# Designing a nanobody against a MORN repeat protein

How can one binder satisfy greasy side chains, polar backbone groups and charges of both signs? This site on a MORN repeat variant from Bacteroidota presents all three, with a loop rich in glycine and phenylalanine beside strands bearing hydrophobic, acidic and basic residues.

Target sequence: MFTVQVIESSTGKPAYYKRVGVIFSGFFRGMTQDKYTDKDGEVHFTEDNGEGAIYVQGKKVYEGRIEGRKVIYI

Starting binder, a 122-residue nanobody (VHH): EVQLVESGGGLVQPGGSLRLSCAASGFTSDFYYDSWVRQAPGKGLEWVADISESGTITYYVDSVKGRFTISRDNAKKSLYLQMNSLRAEDTAVYYCARRDFDLEGNKQSVHRGQGTLVTVSS

In silico complex, binder last:
Amino acid sequence: MFTVQVIESSTGKPAYYKRVGVIFSGFFRGMTQDKYTDKDGEVHFTEDNGEGAIYVQGKKVYEGRIEGRKVIYI
Amino acid sequence: EVQLVESGGGLVQPGGSLRLSCAASGFTSDFYYDSWVRQAPGKGLEWVADISESGTITYYVDSVKGRFTISRDNAKKSLYLQMNSLRAEDTAVYYCARRDFDLEGNKQSVHRGQGTLVTVSS
Repeated sequence: MFTVQVIESSTGKPAYYKRVGVIFSGFFRGMTQDKYTDKDGEVHFTEDNGEGAIYVQGKKVYEGRIEGRKVIYI
Repeated sequence: EVQLVESGGGLVQPGGSLRLSCAASGFTSDFYYDSWVRQAPGKGLEWVADISESGTITYYVDSVKGRFTISRDNAKKSLYLQMNSLRAEDTAVYYCARRDFDLEGNKQSVHRGQGTLVTVSS
């Protein structure tokens, strides 16, 4: 399980209702169903931790280890 | 039509090296992971290594760490596997594979080549 938080760089405030998805490394792993950030800019994922990429609004914003809490500035 | 074509397989002695190549054509996706997977005689598919489309992120199964290196050359649309310190248990058909991601459609497509045989034997 892990959390992604999206922050608007221009304001420093949580970004509401942004589409977030995760693609995992590993031939037999897949991608998450897209979820939308809440009013705190957060999405909670129940998938196992792993290596991969995070995308926000269709743009890749992070590659690497995905675990715990990831804060993403857009 | 999308296509993945492996080459570079062959017979090699234990302790030897081999470099596999994979040529990709017809793909239009901007986001994908490329992989090498292998199938030993009478066994299922085993994932060996991943590389991101940028080439900056790589992952390996523990049994090949330190011996195999995945790499890519995006100008040549090619994926490589450098295999060093080969062992008999590395004998398998090696496939390159691409997972294309349609981020807008929340979908992925999986493509695999026909494979290239690597035999490690004295």

All structures and binding effects here are computed, not measured. Residues are numbered sequentially along each chain, not by an antibody scheme. Each trial mutates the parent sequence, meaning the best binder so far, and only a predicted improvement is carried forward.

## 1. I57T

Problem: Binder I57, in CDR2, rests against target E63. How does I57T stack up against the parent sequence?

Solution: Roughly level in predicted binding. T57 keeps the contact and hydrogen-bonds to E63, but binder D50 loses its hydrogen bond to target S25. The changes may offset each other.

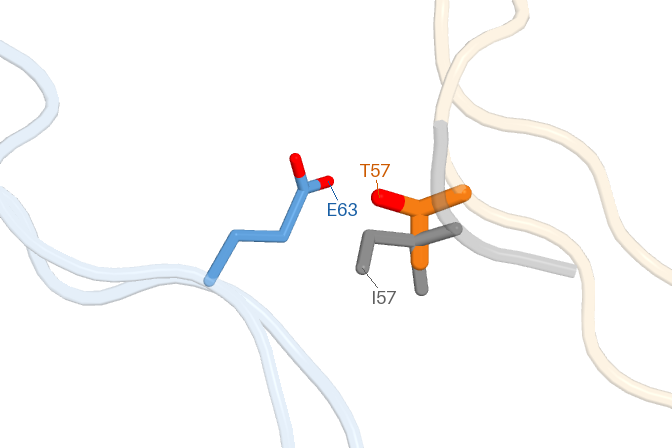
I57T beside target E63, with the old side chain gray, the new one orange and the target's residues blue. Only one of the repeated predictions is pictured each time, with dashes for its possible hydrogen bonds; the text counts only contacts that most of the models share.

## 2. S52H

Problem: Binder S52, in CDR2, only grazes target E63. Should S52H be considered a gain-of-binding variant?

Solution: No, it is predicted to lose binding. The variant cannot be placed reliably on the target, so its contacts are unknown. A histidine ring may be too bulky here.

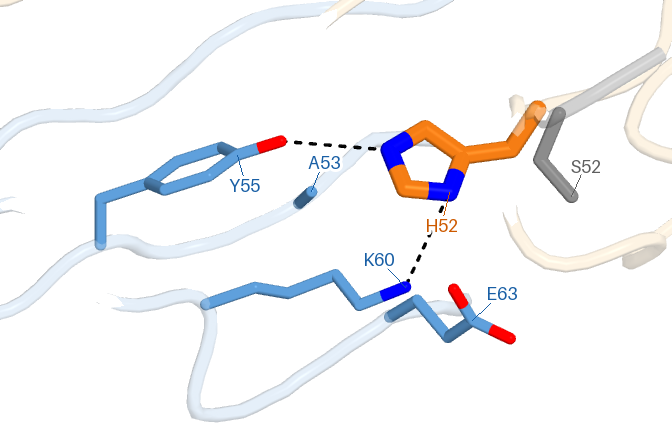
S52H with target A53, Y55, K60 and E63.

## 3. S35R

Problem: Binder S35, in CDR1, lightly brushes F27 on the target loop. Is S35R enhancing, neutral or detrimental to affinity?

Solution: Detrimental, by prediction, and no dependable bound arrangement emerges. A long, charged arginine probably fits poorly beside the nonpolar ring.

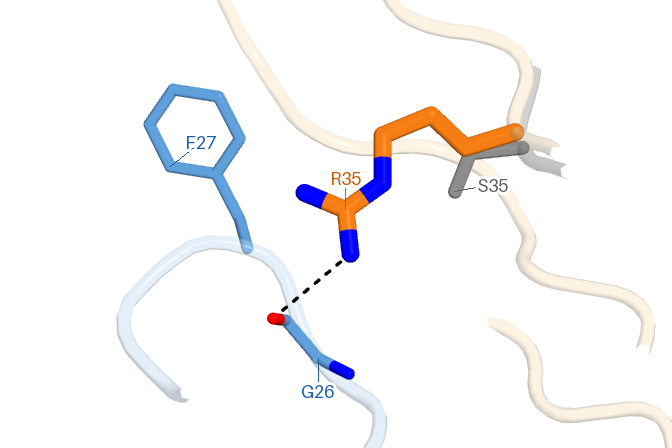
S35R with target G26 and F27.

## 4. S52N

Problem: Return to binder S52 and its marginal contact with target E63. Evaluate the effect of S52N on affinity.

Solution: Predicted affinity increases, and S52N joins the parent sequence. N52 lies against E63 and hydrogen-bonds to it, although binder D50 loses its bond to target S25. Asparagine seems long enough to reach the carboxylate without histidine's bulk. A similar exchange of bonds was neutral in trial 1, so placement probably matters.

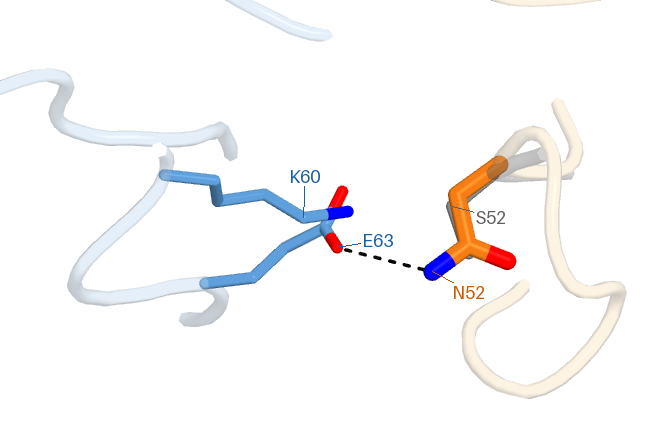
S52N with target K60 and E63.

## 5. K107S

Problem: Binder K107, in CDR3, scarcely reaches target M31. Does K107S make this a weaker binder?

Solution: Not weaker, just about equivalent in the prediction, so K107 stays. S107 also only skims M31. Elsewhere, binder L45 meets target F28 and binder E104 forms a salt bridge with target R19, without evident benefit.

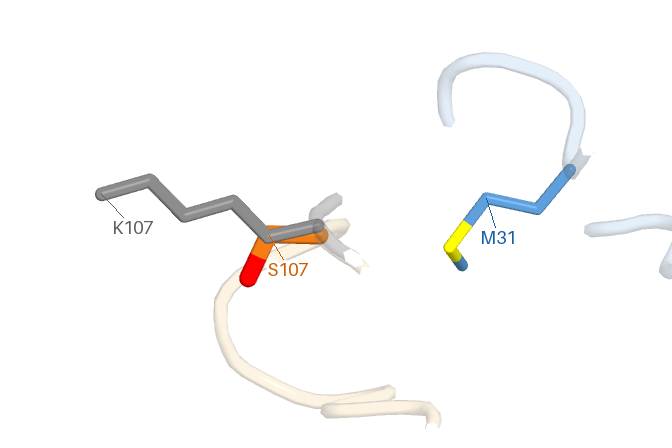
K107S with target M31.

## 6. I57K

Problem: Binder I57 still sets its hydrocarbon side chain against target E63. How does I57K compare with the parent sequence on binding?

Solution: It is predicted to come out ahead, and I57K is carried forward. K57 keeps the E63 contact, and binder Y33 gains one with target F24. No salt bridge appears, but a positive charge may ease repulsion between target E63 and nearby binder E53.

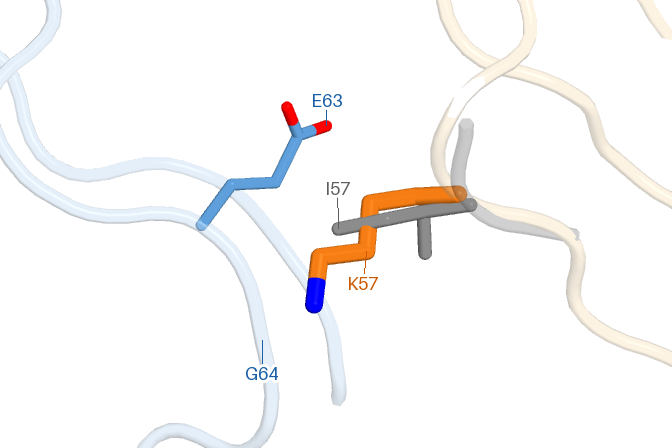
I57K with target E63 and G64.

## 7. L103Y

Problem: Binder L103, in CDR3, lies against target I23, Y55 and G58. Does L103Y gain binding?

Solution: No, modelled binding falls. Of those partners, Y103 keeps only G58, while binder L45 picks up target F28. The rigid ring apparently fits the I23 and Y55 patch less well than branched leucine.

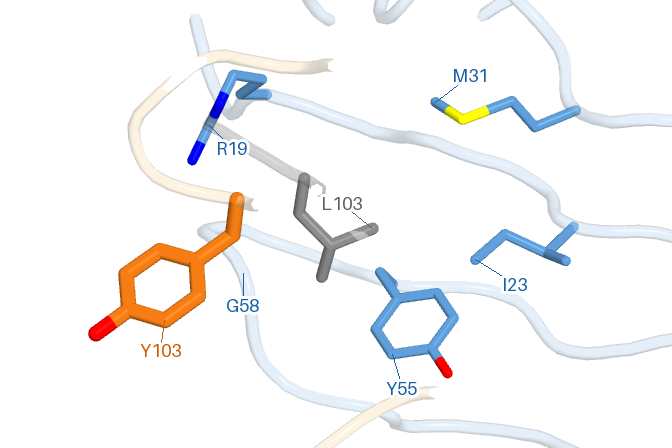
L103Y with target R19, I23, M31, Y55 and G58.

## 8. N52K

Problem: Binder N52 touches target E63 and hydrogen-bonds to it. Classify the effect of N52K on affinity: enhancing, neutral or detrimental?

Solution: Strongly detrimental in the prediction, with no trustworthy bound structure. Together with the histidine result, this suggests that position 52 has room only for a compact side chain, however attractive lysine's charge looks beside a glutamate.

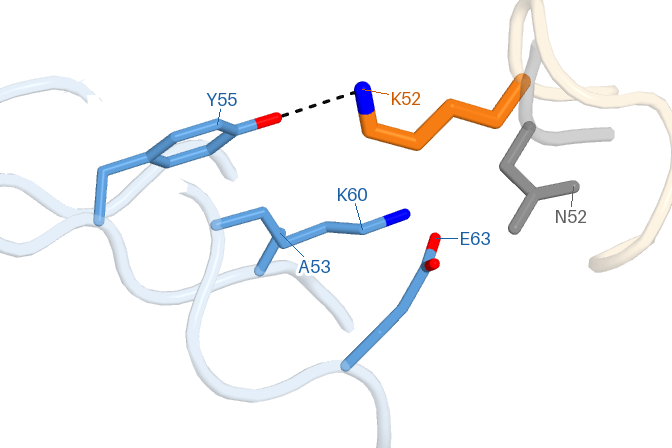
N52K with target A53, Y55, K60 and E63.

## 9. V110P

Problem: Binder V110, in CDR3, is among the residues surrounding target F27. Evaluate how V110P affects affinity.

Solution: Computed affinity decreases. P110 still touches F27, but binder R99 loses both its F27 contact and its hydrogen bond to the backbone of target R29. Binder L103 leaves target I23, while binder F101 gains target Y55. Proline's constrained backbone probably reshapes CDR3.

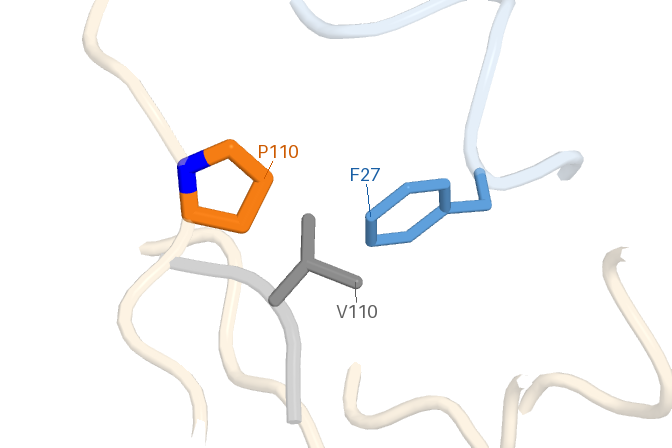
V110P with target F27.

## 10. Y33M

Problem: Binder Y33, in CDR1, covers target I23, F24 and S25 and hydrogen-bonds to E63. Would Y33M weaken binding?

Solution: Yes, a weaker binder is predicted. M33 retains only S25. Binder R99 loses its bond to the backbone of target G26, and binder L103 loses target I23, though binder L45 gains target F28. Methionine lacks both the ring and the hydroxyl, and either could matter.

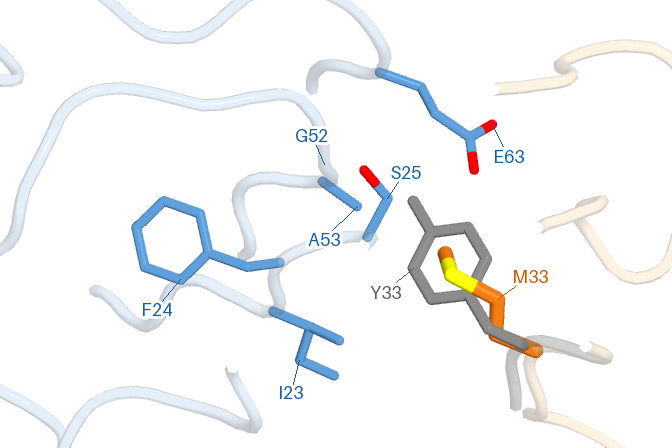
Y33M with target I23, F24, S25, G52, A53 and E63.

## 11. F101M

Problem: Binder F101, in CDR3, sits against target I23 and M31. Where does F101M stand relative to the parent sequence?

Solution: Behind it in predicted binding. M101 contacts target Y55 instead, binder R99 loses its bonds to the backbone of target G26 and R29, and binder L103 loses target I23. The phenyl ring may help brace CDR3 against the target loop.

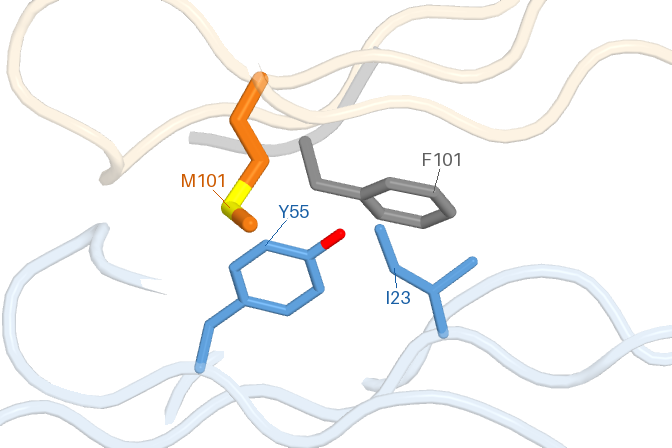
F101M with target I23 and Y55, the old binder overlaid on the new pose.

## 12. F31V

Problem: Binder F31, in CDR1, leans on target Y55. Should F31V count as a gain-of-binding variant?

Solution: Yes, it is predicted to gain binding, and F31V enters the parent sequence. V31 touches both target I23 and Y55. Binder F101 adds target G30, while binder L103 gives up target I23 and G58. The smaller, branched side chain may settle more easily onto this hydrophobic patch.

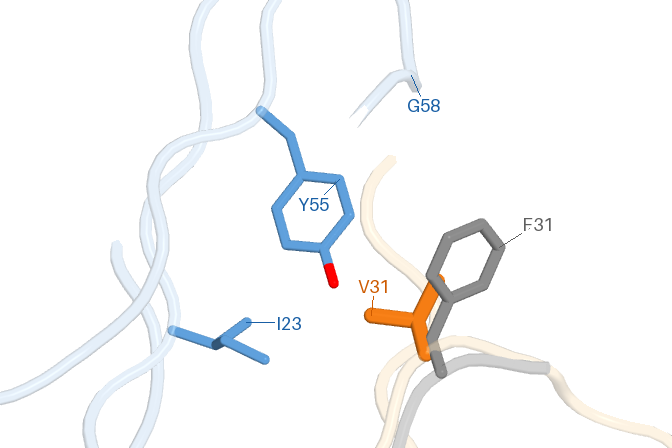
F31V with target I23, Y55 and G58.

## 13. Y33F

Problem: Binder Y33 spans target I23, F24 and S25, with its hydroxyl bonded to E63. Is Y33F enhancing, neutral or detrimental?

Solution: Severely detrimental to predicted affinity. F33 keeps the ring contacts and adds target G52, but cannot hydrogen-bond to E63. Because only the hydroxyl is removed, that bond is probably important, consistent with its loss in Y33M.

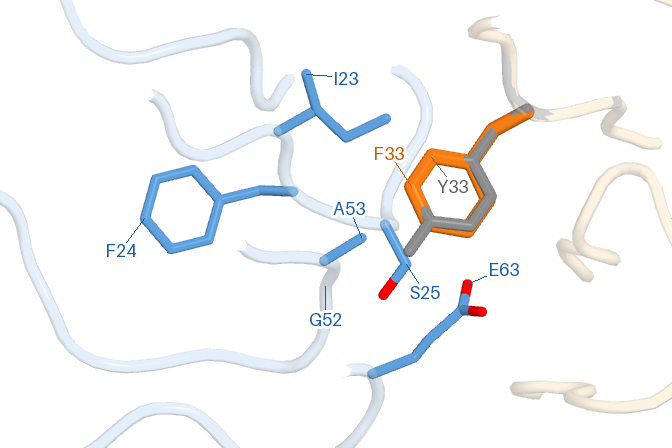
Y33F with target I23, F24, S25, G52, A53 and E63.

## 14. R99Q

Problem: Binder R99, in CDR3, lies against target F27 and hydrogen-bonds to the backbone of F24, G26 and R29. Evaluate the effect of R99Q.

Solution: Predicted affinity decreases sharply. Q99 still touches F27 but bonds only to the backbone of target S25. Binder E104 loses a salt bridge with target R19, while binder Y33 gains target G52. A short, neutral amide apparently cannot replace arginine's spread of hydrogen-bond donors.

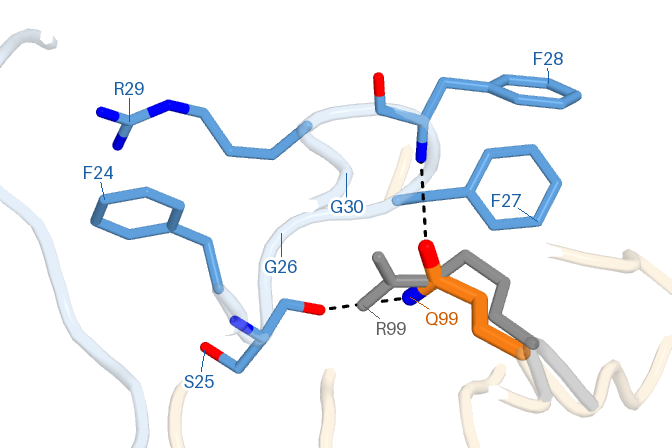
R99Q with target residues F24 through G30.

## 15. R99P

Problem: The parent sequence retains R99, which engages target F27 and the surrounding backbone. Does R99P make a weaker binder?

Solution: Yes, far weaker by prediction, and no reliable placement is found. Proline has no hydrogen-bond donor to offer the target backbone and may also distort CDR3.

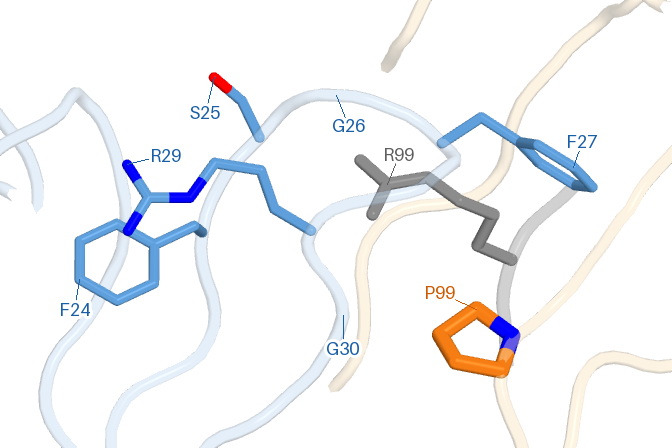
R99P with target F24, S25, G26, F27, R29 and G30.

## 16. K57I

Problem: Binder K57 rests on target E63. How does K57I, which restores the starting residue, measure up to the parent sequence?

Solution: It falls behind in computed binding. I57 also touches E63, so the contacts do not explain the difference. The result agrees with trial 6 and with a benefit from positive charge here.

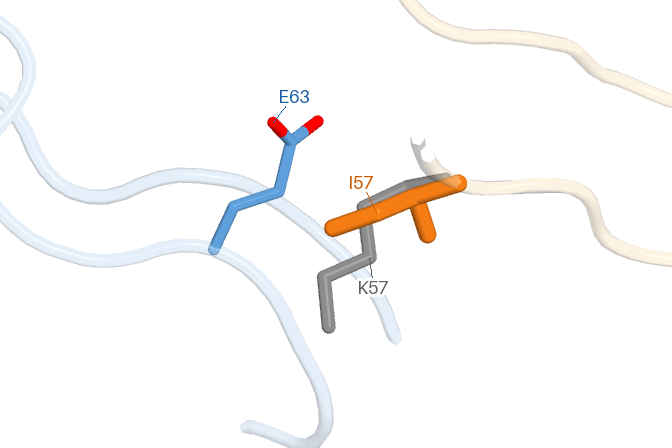
K57I with target E63.

## 17. E53Y

Problem: Binder E53, in CDR2, forms a salt bridge with target K60 but sits near the like charge of target E63. Is E53Y a gain-of-binding mutation?

Solution: No, a large loss of binding is predicted. Y53 finds no consistent partner, and binder N106 loses its hydrogen bond to the backbone of target D34. The salt bridge probably outweighs any repulsion from E63.

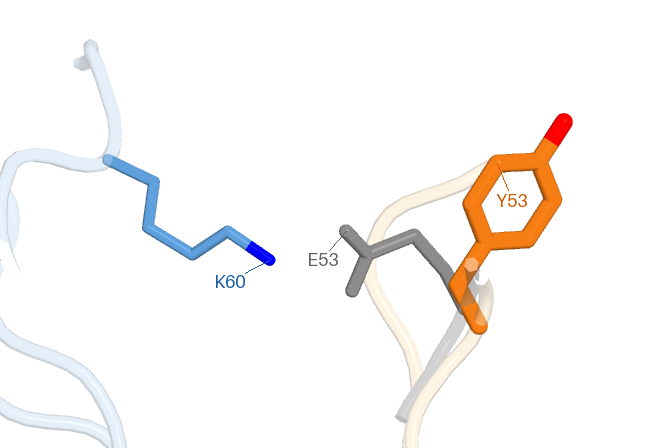
E53Y with target K60.

## 18. F101Y

Problem: Binder F101 now contacts target I23, G30 and M31. Classify F101Y as enhancing, neutral or detrimental.

Solution: Highly detrimental to modelled affinity. Y101 keeps I23 and M31 and loses only G30, which hardly explains so large a drop. The added hydroxyl may crowd the loop or be buried without a partner.

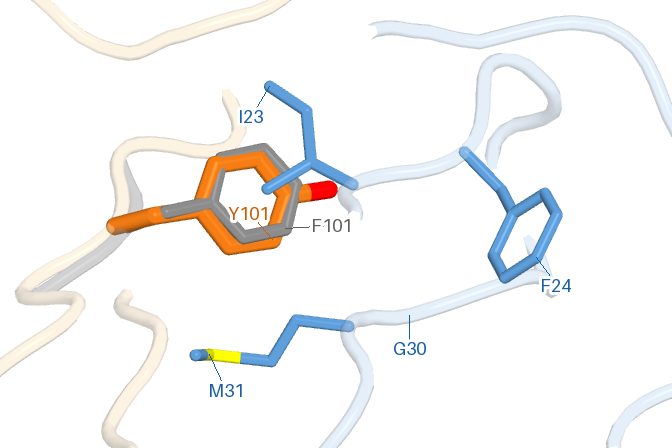
F101Y with target I23, F24, G30 and M31.

## 19. S35T

Problem: Binder S35 makes only glancing contact with target F27. What does S35T do to affinity?

Solution: Predicted affinity decreases, even though T35 makes fuller contact with F27. The contacts offer no clear cause, but both this and S35R suggest there is little spare room beside the ring.

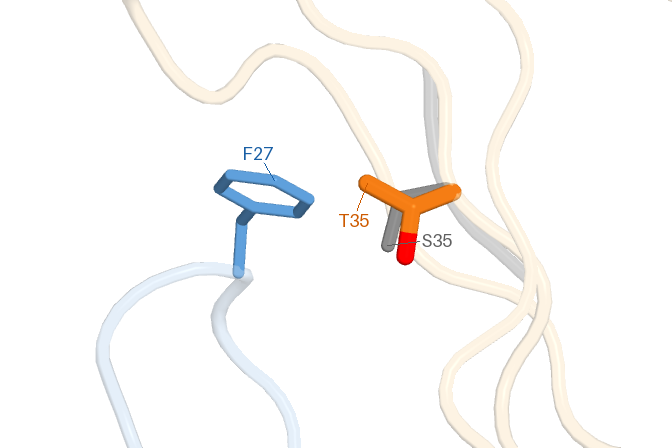
S35T with target F27.

## What this target wants from a binder

The best design carries F31V/S52N/I57K. It is predicted to bind far better than the starting nanobody, with moderate confidence in the modelled interface.

Final sequence: EVQLVESGGGLVQPGGSLRLSCAASGFTSDVYYDSWVRQAPGKGLEWVADINESGTKTYYVDSVKGRFTISRDNAKKSLYLQMNSLRAEDTAVYYCARRDFDLEGNKQSVHRGQGTLVTVSS

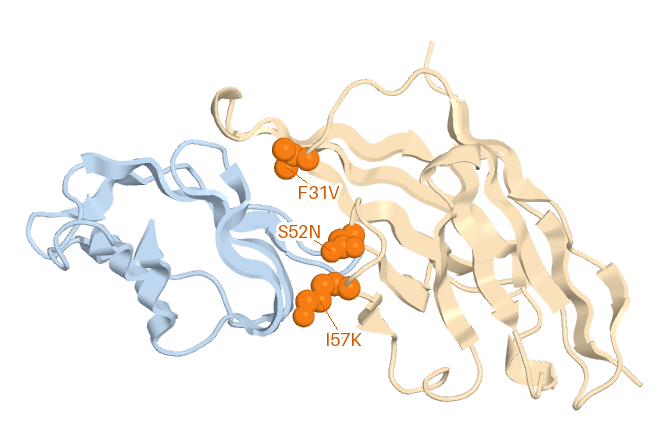
The whole final complex, with the target pale blue, the binder pale orange and side chains that differ from the start as orange spheres.

At the target loop, the predictions favor arginine at binder position 99 to bond to the backbone, with phenylalanine at 101 and valine at 110. Binder V37, W47 and A97 also surround target F27, though they are untested. Position 35 does best as a small serine.

Around target E63 and K60, they favor precisely placed polar groups on the binder: a tyrosine hydroxyl at 33, a compact amide at 52, a glutamate at 53 and a lysine at 57. Near target I23 and Y55, branched aliphatic residues at binder positions 31 and 103 fare better than the aromatic alternatives tried.

The predictions argue against large side chains at 35 or 52, proline at 99 or 110, methionine in place of the rings at 33 or 101, and giving up the salt bridge at 53. They also distinguish sharply between near-identical aromatics: keep the hydroxyl at binder position 33, and leave it off at 101.